# Designing a minibinder for a bacterial DUF1906 domain

A tryptophan projects from a loop of the target, a bacterial DUF1906 domain-containing protein, and several parts of a 77-residue minibinder gather around it. Every structure described here, like every gain, loss or tie, is computed and has not been measured.

Target sequence: MAAHGWNLLDVSSQSSADQLPGQTRGIMYVGDYDNSTCDWGVSDLALTAQVAAMAGDPKVAGYYFSDEPDPYACPSAPPQHRARSRLIHSLDPGKMTVMTMDSNSAQASLDQIPLWVGAADYVGLDPYPCYQNAPCNFAWIDAIIEAADRAGLSYWGVVQAFADATWRWPTAREERHMLCQWATSRESGYVVFSWTWAGQSLSNQSRLLRVLTHFNEGSAAKCRRHPR

Starting binder: MSRRDYPAVLFNAELDPDYEAFLAYVDLETGERVLVKAREVDPAAIFTNPRYRVVRREFFRLEDGRWVRLKPRGRAL

Predicted starting complex, target first:
Amino acid sequence: MAAHGWNLLDVSSQSSADQLPGQTRGIMYVGDYDNSTCDWGVSDLALTAQVAAMAGDPKVAGYYFSDEPDPYACPSAPPQHRARSRLIHSLDPGKMTVMTMDSNSAQASLDQIPLWVGAADYVGLDPYPCYQNAPCNFAWIDAIIEAADRAGLSYWGVVQAFADATWRWPTAREERHMLCQWATSRESGYVVFSWTWAGQSLSNQSRLLRVLTHFNEGSAAKCRRHPR
Amino acid sequence: MSRRDYPAVLFNAELDPDYEAFLAYVDLETGERVLVKAREVDPAAIFTNPRYRVVRREFFRLEDGRWVRLKPRGRAL
């Protein structure tokens, strides 16, 4: 994984972060928001203990604390996220807070974007375009970017590098296309989902892995040849 | 200018390959909440249609005649 130029990996323990090779650092999973209870799965007390134990560790670059919270079922979720992000910052100053928001639910995704402004240092946007048995819907990525920029959101673009019952593997050309859509946006970074998923691995997708490796090595200049 | 300090993040979600994925969504015209097996629908027809709001993908494994919810580690969607 490190040989391909990713500088951050998700991790679930401080031990795993500390074992990362070279300059690679961890984004620490610290639980999730529960849409069924409209509350955190990990209490503020438990979170405090977890983050305080890791505070100042140079191998922990930041904290991932929420995956696609539902602001329609849970209208309190945006202020809850702003509060948890502030708590993490108070415990480990200088570290990033990261969440993702649902970017795949048509108008409901576009409408919720302004709610997440300030909810984390970076909001992952995951408008995966390549559904099974369909051409990739690249225009959807553009629609999400436009709405995020209008709202003033600080975001990371999440690219599709997996397959399951819903989404298919992108081709190498399709992967380059979506990488370039994000690279020419105002993104603050990008995320690849995923090294493994649903019994498959990106490690067995040599053409995609080559595209991603070249991108990580600074190939974004080619993207500017195809503006808009 | 080098993009080496640019966050280039790789996620590795762990999902047991012996799973069944369900798609939970709301039909905004009727208010009906629907739960279906993801493999039994055309996902593009649901995800891209503004008539629907996809609530969450849910993952289950059948154990001893009961569906047990799985929670993939890391990013699930």

That tryptophan is target W197. Nearby, the binder's first strand, residues 8 to 11, pairs its backbone with target segments L8 to D10 and Y190 to W195. Farther along the site, binder P43 and F47 rest against target Y131 and T166. All replacements are in the binder, and each mutant is made from and compared with the best design so far.

## The first strand and the turn beyond it

What happens when A13G removes a methyl group just past the first strand? The mutant ranks better and becomes the best design so far. Alanine packed against target F193 and W197. Glycine gives up that packing but keeps the hydrogen bonds to target S194 and T196, now including a backbone-to-backbone bond with T196. Binder L15 also gains a backbone bond with target A198. Glycine's small size and flexibility probably let the two loops lie closer.

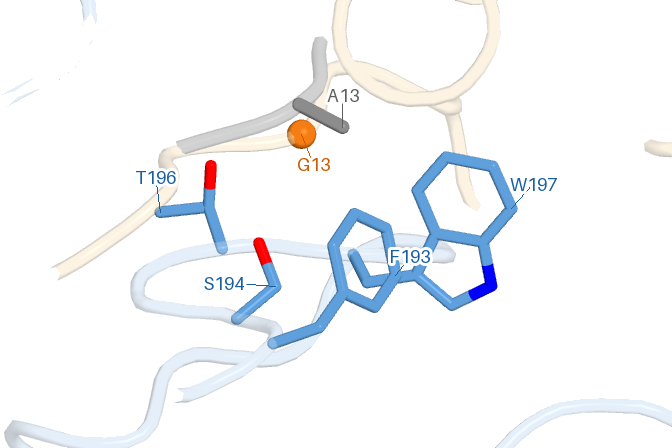
A13G near target F193, S194, T196 and W197, with the old side chain gray, the new one orange and target residues blue. Throughout, dashed lines are the polar contacts of just the one model drawn; the description keeps to bonds found in a majority of the models.

How does A8L+V9I+L15D+A76V fare? It ranks worse and is dropped. The larger strand residues keep their backbone pairing, and binder L8 adds packing with target N7 and N216, while binder V76 reaches target Y64 and W197. Aspartate at 15, however, loses leucine's packing on target W197 and A198 and its backbone bonds to that loop. A charge in this nonpolar spot is a plausible cause, though the replacements are not tested separately.

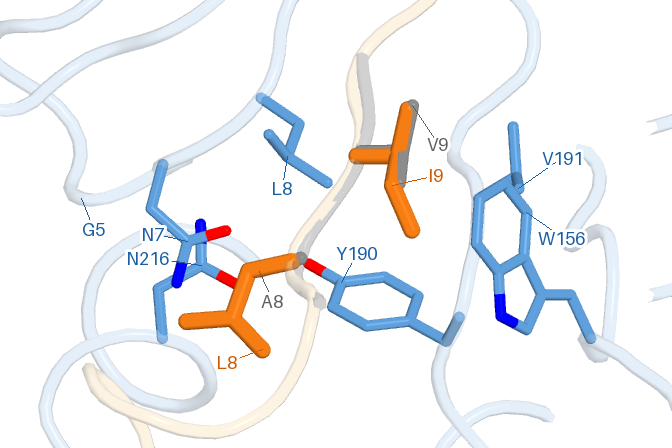
A8L and V9I among target N7, L8, W156, Y190, V191 and N216.

What does P7S+V9A+L10T+P17G do? The ranking stays about the same, so nothing is carried forward. The smaller side chains shed packing: binder position 9 leaves target W156 and Y190, and position 10 leaves target V192 and W195. Most of the backbone pairing survives, which suggests that it supplies much of this strand's hold.

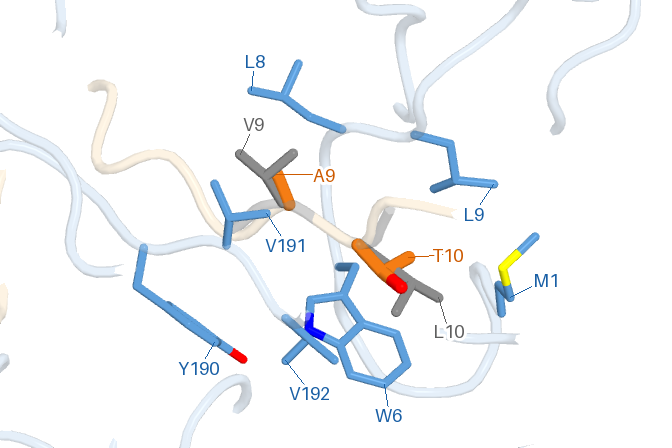
L10T and V9A beside target M1, W6, L8, L9 and Y190 to V192.

## The flanking loops and the tail

What is the effect of Y19K alone? This mutant ranks far worse and is set aside. Tyrosine packed on target A165 and A198 and hydrogen-bonded to the A165 backbone, whereas lysine finds no lasting partner. The previous mutant lost that hydrogen bond without an overall penalty, so the ring itself may matter more, either by bridging the target loops or by supporting the binder's fold.

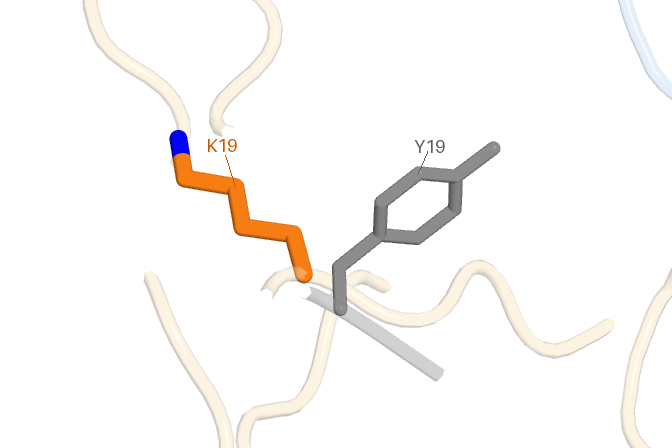
Y19K, with the earlier binder superimposed on the mutant's pose and no target residue near enough to draw.

How does R75N, in the binder's tail, compare? It ranks about level and is not kept. Arginine formed a salt bridge with target D67 and lay against W197; asparagine has only a backbone hydrogen bond to D67. The charge pair seems dispensable, as exposed salt bridges on mobile tails often are.

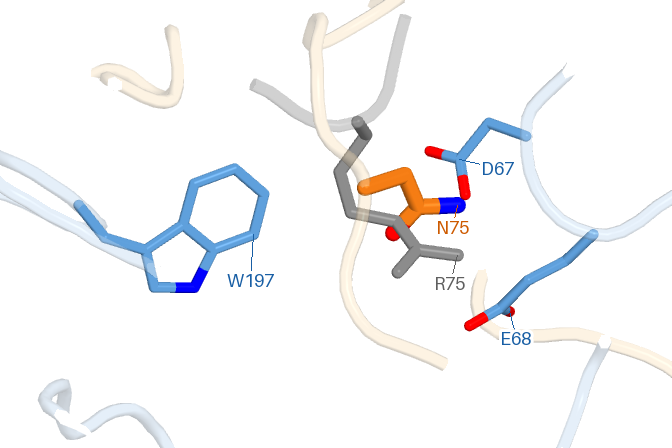
R75N beside target D67, E68 and W197.

What follows from L10Y+A38R+F47L+R73E? The combination ranks far worse and is discarded. It has no reliable predicted pose, so its contacts cannot be read. Binder L10 had nestled among target M1, W6, V192 and W195, where tyrosine may be too bulky, and F47 had packed on target Y131 and W167. Glutamate at 73 also reverses a charge near an acidic part of the target. No single replacement can be blamed.

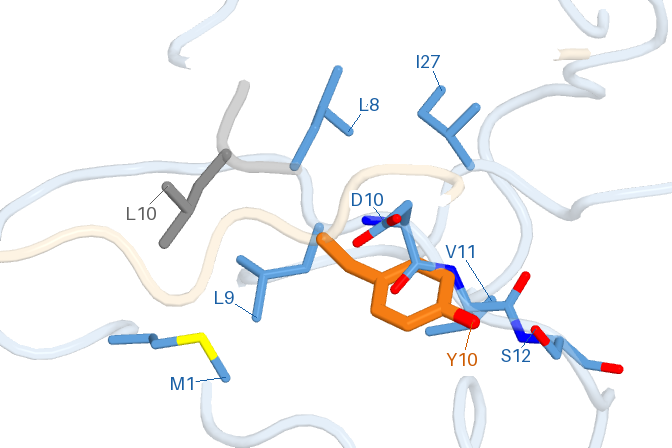
L10Y, superimposed on the earlier design's pose, near target M1, L8, L9, D10 and I27.

What comes of S2V+A76Y, near the two ends of the chain? The mutant ranks much the same and is left behind. Binder V2 only brushes target G5. Binder Y76 gains a hydrogen bond to target D67, but through its backbone, so the added ring finds no clear use.

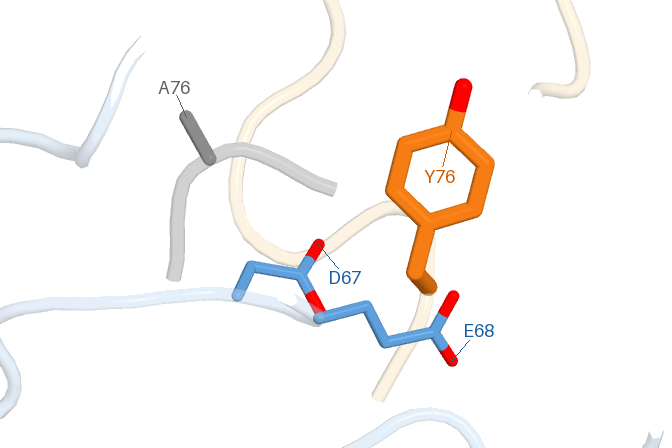
A76Y near target D67 and E68, with the earlier binder superimposed on the mutant's pose.

And P72E? The ranking hardly moves, and proline stays. It packed against target W197, while glutamate makes no stable contact with the target. Touching the prominent tryptophan is apparently not enough to make a residue essential.

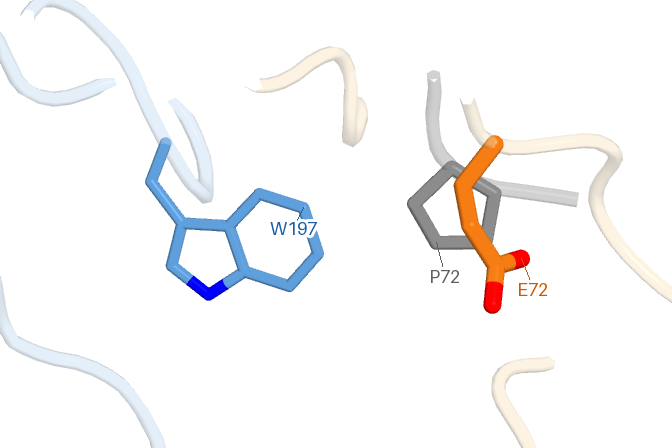
P72E beside target W197.

## The turn and the ends of the chain

Where does G13Q place the design? It ranks worse, so glycine is retained. Glutamine packs against target F193 and W197, as the original alanine did, but loses the hydrogen bonding to target T196. Both residues rank below glycine, which suggests that a close backbone approach is worth more here than side-chain packing.

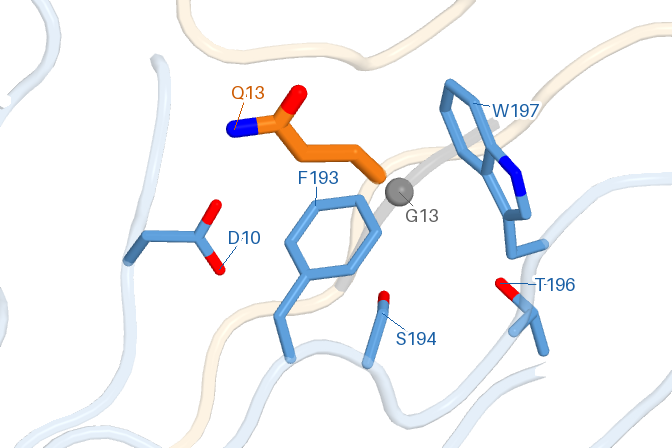
G13Q among target D10, F193, S194, T196 and W197.

How does Y6H+D16F+T48S+A76L turn out? It ranks far worse and goes no further. Histidine keeps the hydrogen bonds of binder Y6 to target N7 and E187 but loses packing on Y190. Binder F16 finds no partner, S48 stays peripheral, and L76 meets target W197. Meanwhile, the unchanged binder L15 loses its backbone bonds with target A198 and G199. The neighboring phenylalanine may disturb this loop, although the mutant cannot establish that.

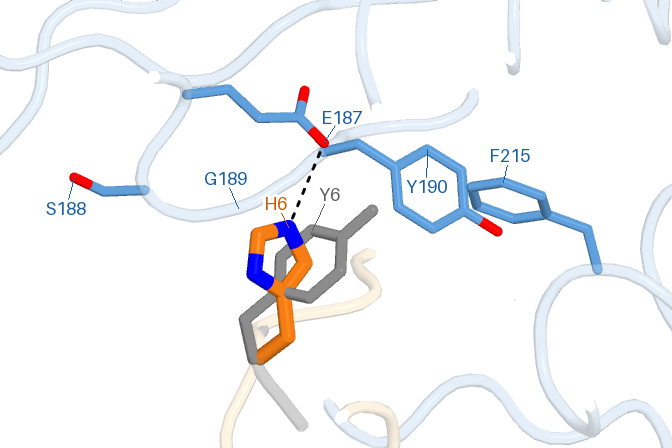
Y6H beside target E187, S188, G189, Y190 and F215.

What about L77Q, at the binder's last residue? On its own it ranks far worse, and it is rejected. Leucine only grazed target D67 in the best design so far, and the mutant cannot be placed on the target with confidence. The contacts do not explain so large a drop.

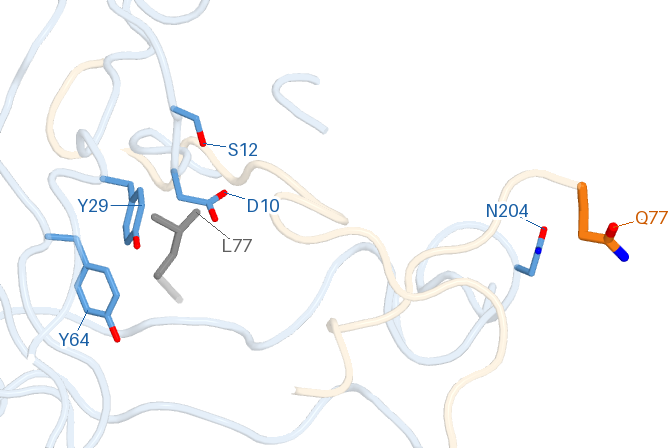
L77Q, superimposed on the earlier design's pose, with target D10, S12, Y29, Y64 and N204.

## The pocket around binder position 10

What is the result of L10I+N12D? The pair ranks better, and both replacements enter the best design so far. Isoleucine occupies leucine's nonpolar pocket and also touches target L9. Aspartate preserves asparagine's hydrogen bonds to target D10 and T196 and its packing on W195. Elsewhere, binder R56 gains a salt bridge with target D67. A carboxylate may accept the T196 hydrogen bonds more readily, but the local contacts change too little to credit either replacement.

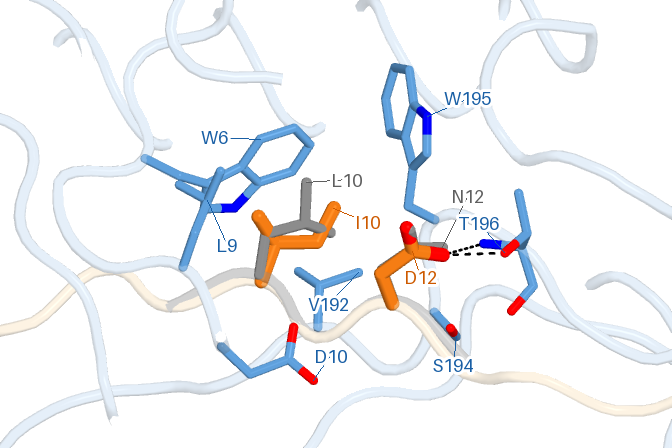
L10I and N12D with target W6, L9, D10, V192 and S194 to T196.

How does I10L+D16P+E58Y+R73K compare? It ranks better and takes over as the best design so far, with all its replacements carried forward. The restored leucine keeps the same partners as isoleucine. Binder K73 forms a salt bridge with target D10, where arginine had only glancing contacts with target S12 and W197. Binder P16 skims target A198 and G199, and Y58 has no steady target partner. Binder E14 gains a backbone bond with target T196 as G13 loses its own. The new charge pair or a loop stiffened by proline could account for the gain.

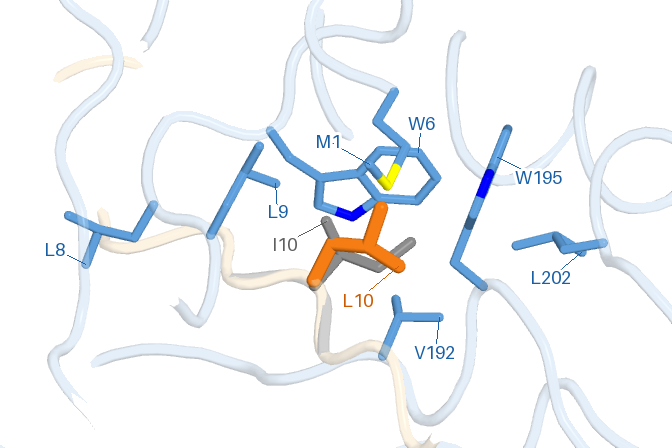
I10L among target M1, W6, L8, L9, V192, W195 and L202.

What happens with L10I+L15T? This mutant ranks worse and is not adopted. Position 10 again keeps its contacts. Threonine at 15 retains the backbone bonds and touches target W197, but no longer packs on A198. Binder K73 also loses its salt bridge, and Y19 its hydrogen bond to target A165. Since isoleucine at 10 has already served in an improved design, the shorter, more polar residue at 15 is the likelier cause, in keeping with the earlier mutant containing L15D.

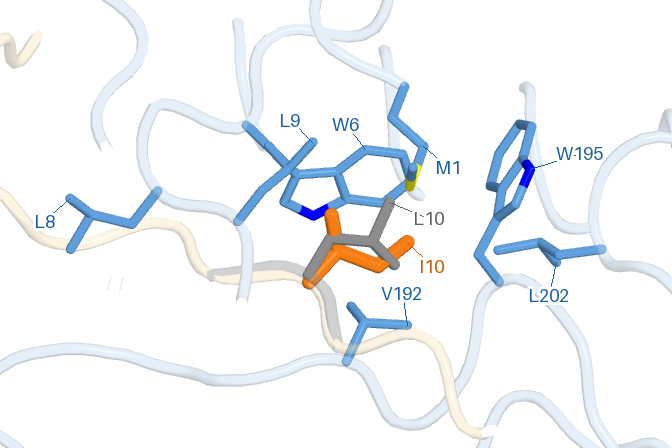
L10I with target M1, W6, L8, L9, V192, W195 and L202.

## The aromatic patches and the paired strand

How does G13W+F59V fare? It ranks far worse, and neither replacement is kept. Binder W13 packs against target Y64, D67, F193 and W197 and hydrogen-bonds to D10, yet binder E14 loses its backbone bond with target T196. Valine at 59 also loses phenylalanine's contact with target W197. A large ring wedging the loops apart would fit the alanine and glutamine results, though F59V may share the cost.

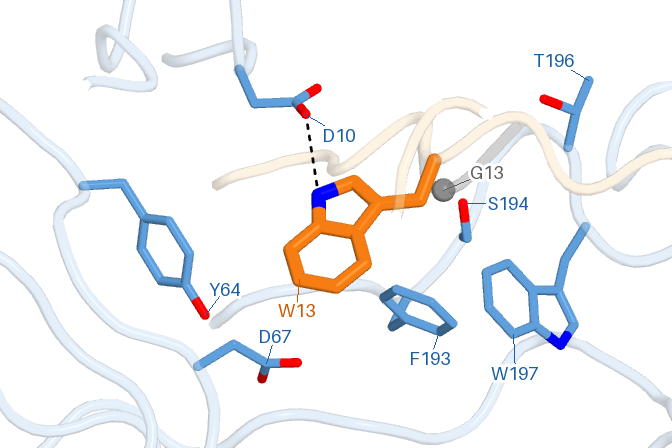
G13W among target D10, Y64, D67, F193, T196 and W197.

What does E14W+F47L+Y52I+R75I bring? It ranks about even, leaving the best design so far unchanged. Leucine at 47 keeps phenylalanine's packing on target N104, Y131 and W167, loses T166 and gains a backbone bond with A106. Binder I75 trades a salt bridge with target D32 for packing on T100 and F193, while W14 and I52 make only light contact. Leucine thus seems acceptable at 47, although gains and losses could be cancelling.

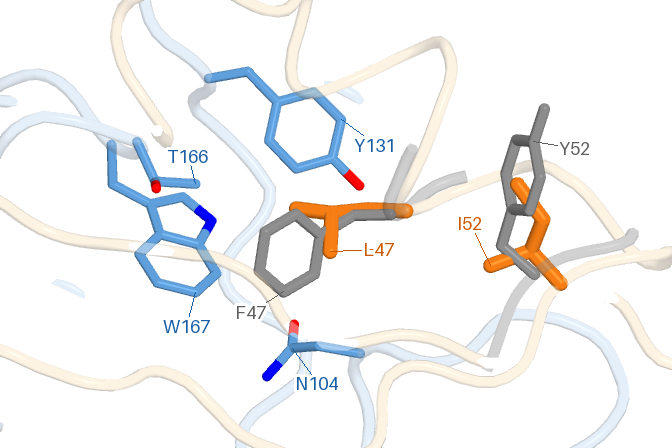
F47L and Y52I, with target N104, Y131, T166 and W167.

What is the outcome of V9P+F59Y? The mutant ranks far worse and is abandoned. No dependable pose is predicted. Binder V9 had made backbone hydrogen bonds with target Y190 and V192, and proline lacks the amide hydrogen needed for full pairing. Broken strand pairing is the natural inference, but the added hydroxyl at 59, beside target W197, cannot be excluded.

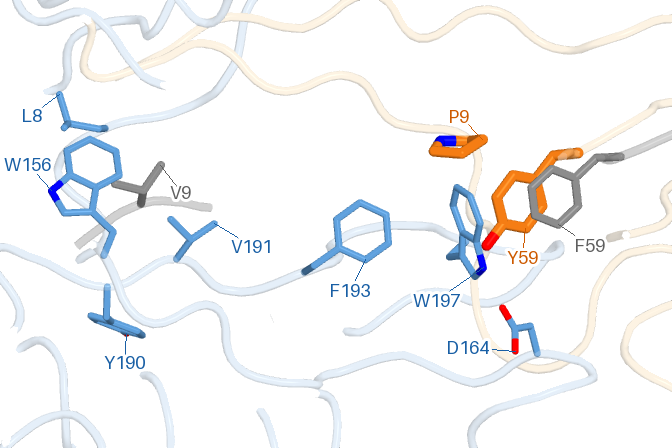
V9P and F59Y, superimposed on the earlier design's pose, with target L8, W156, Y190, V191 and W197.

## What the target asks of a binder

The best design overall carries N12D+A13G+D16P+E58Y+R73K. It ranks far better than the starting binder, and its interface is predicted with confidence.

Final binder: MSRRDYPAVLFDGELPPDYEAFLAYVDLETGERVLVKAREVDPAAIFTNPRYRVVRRYFFRLEDGRWVRLKPKGRAL

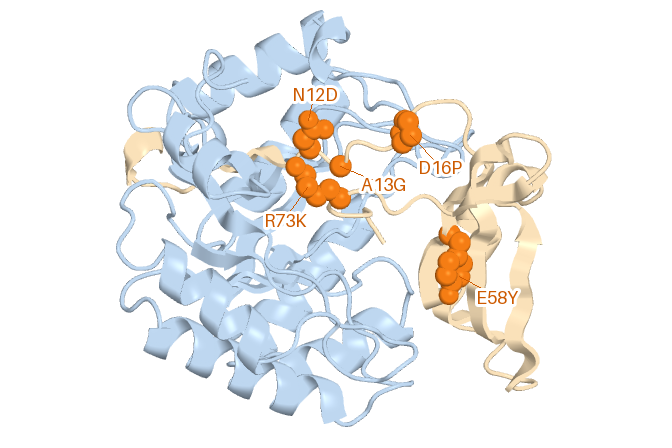
The final complex, with the target pale blue, the binder pale orange and side chains that differ from the start as orange spheres.

The predictions favor an unbroken binder strand at 8 to 11, paired with the target's backbone and lined with modest nonpolar residues, such as valine at 9 and leucine or isoleucine at 10. Beyond it, they favor a hydrogen-bond acceptor at 12 for target T196, glycine at 13, leucine at 15 against target W197 and A198, and tyrosine at 19.

Nonpolar binder residues at 43 and 47 cover the target's Y131 patch, and F59 rests on target W197. Binder R53, R57 and K73 pair with target D70, D164 and D10, though their separate contributions are untested. Binder positions 72 and 75 appear tolerant, while L77 is best retained despite its unclear role.

The predictions argue most directly against a side chain at 13, lysine at 19 and glutamine at 77. Evidence from combined replacements also cautions against proline at 9, tyrosine at 10 and short polar residues at 15. Around the target's W197 loop, they favor a close backbone fit over added bulk.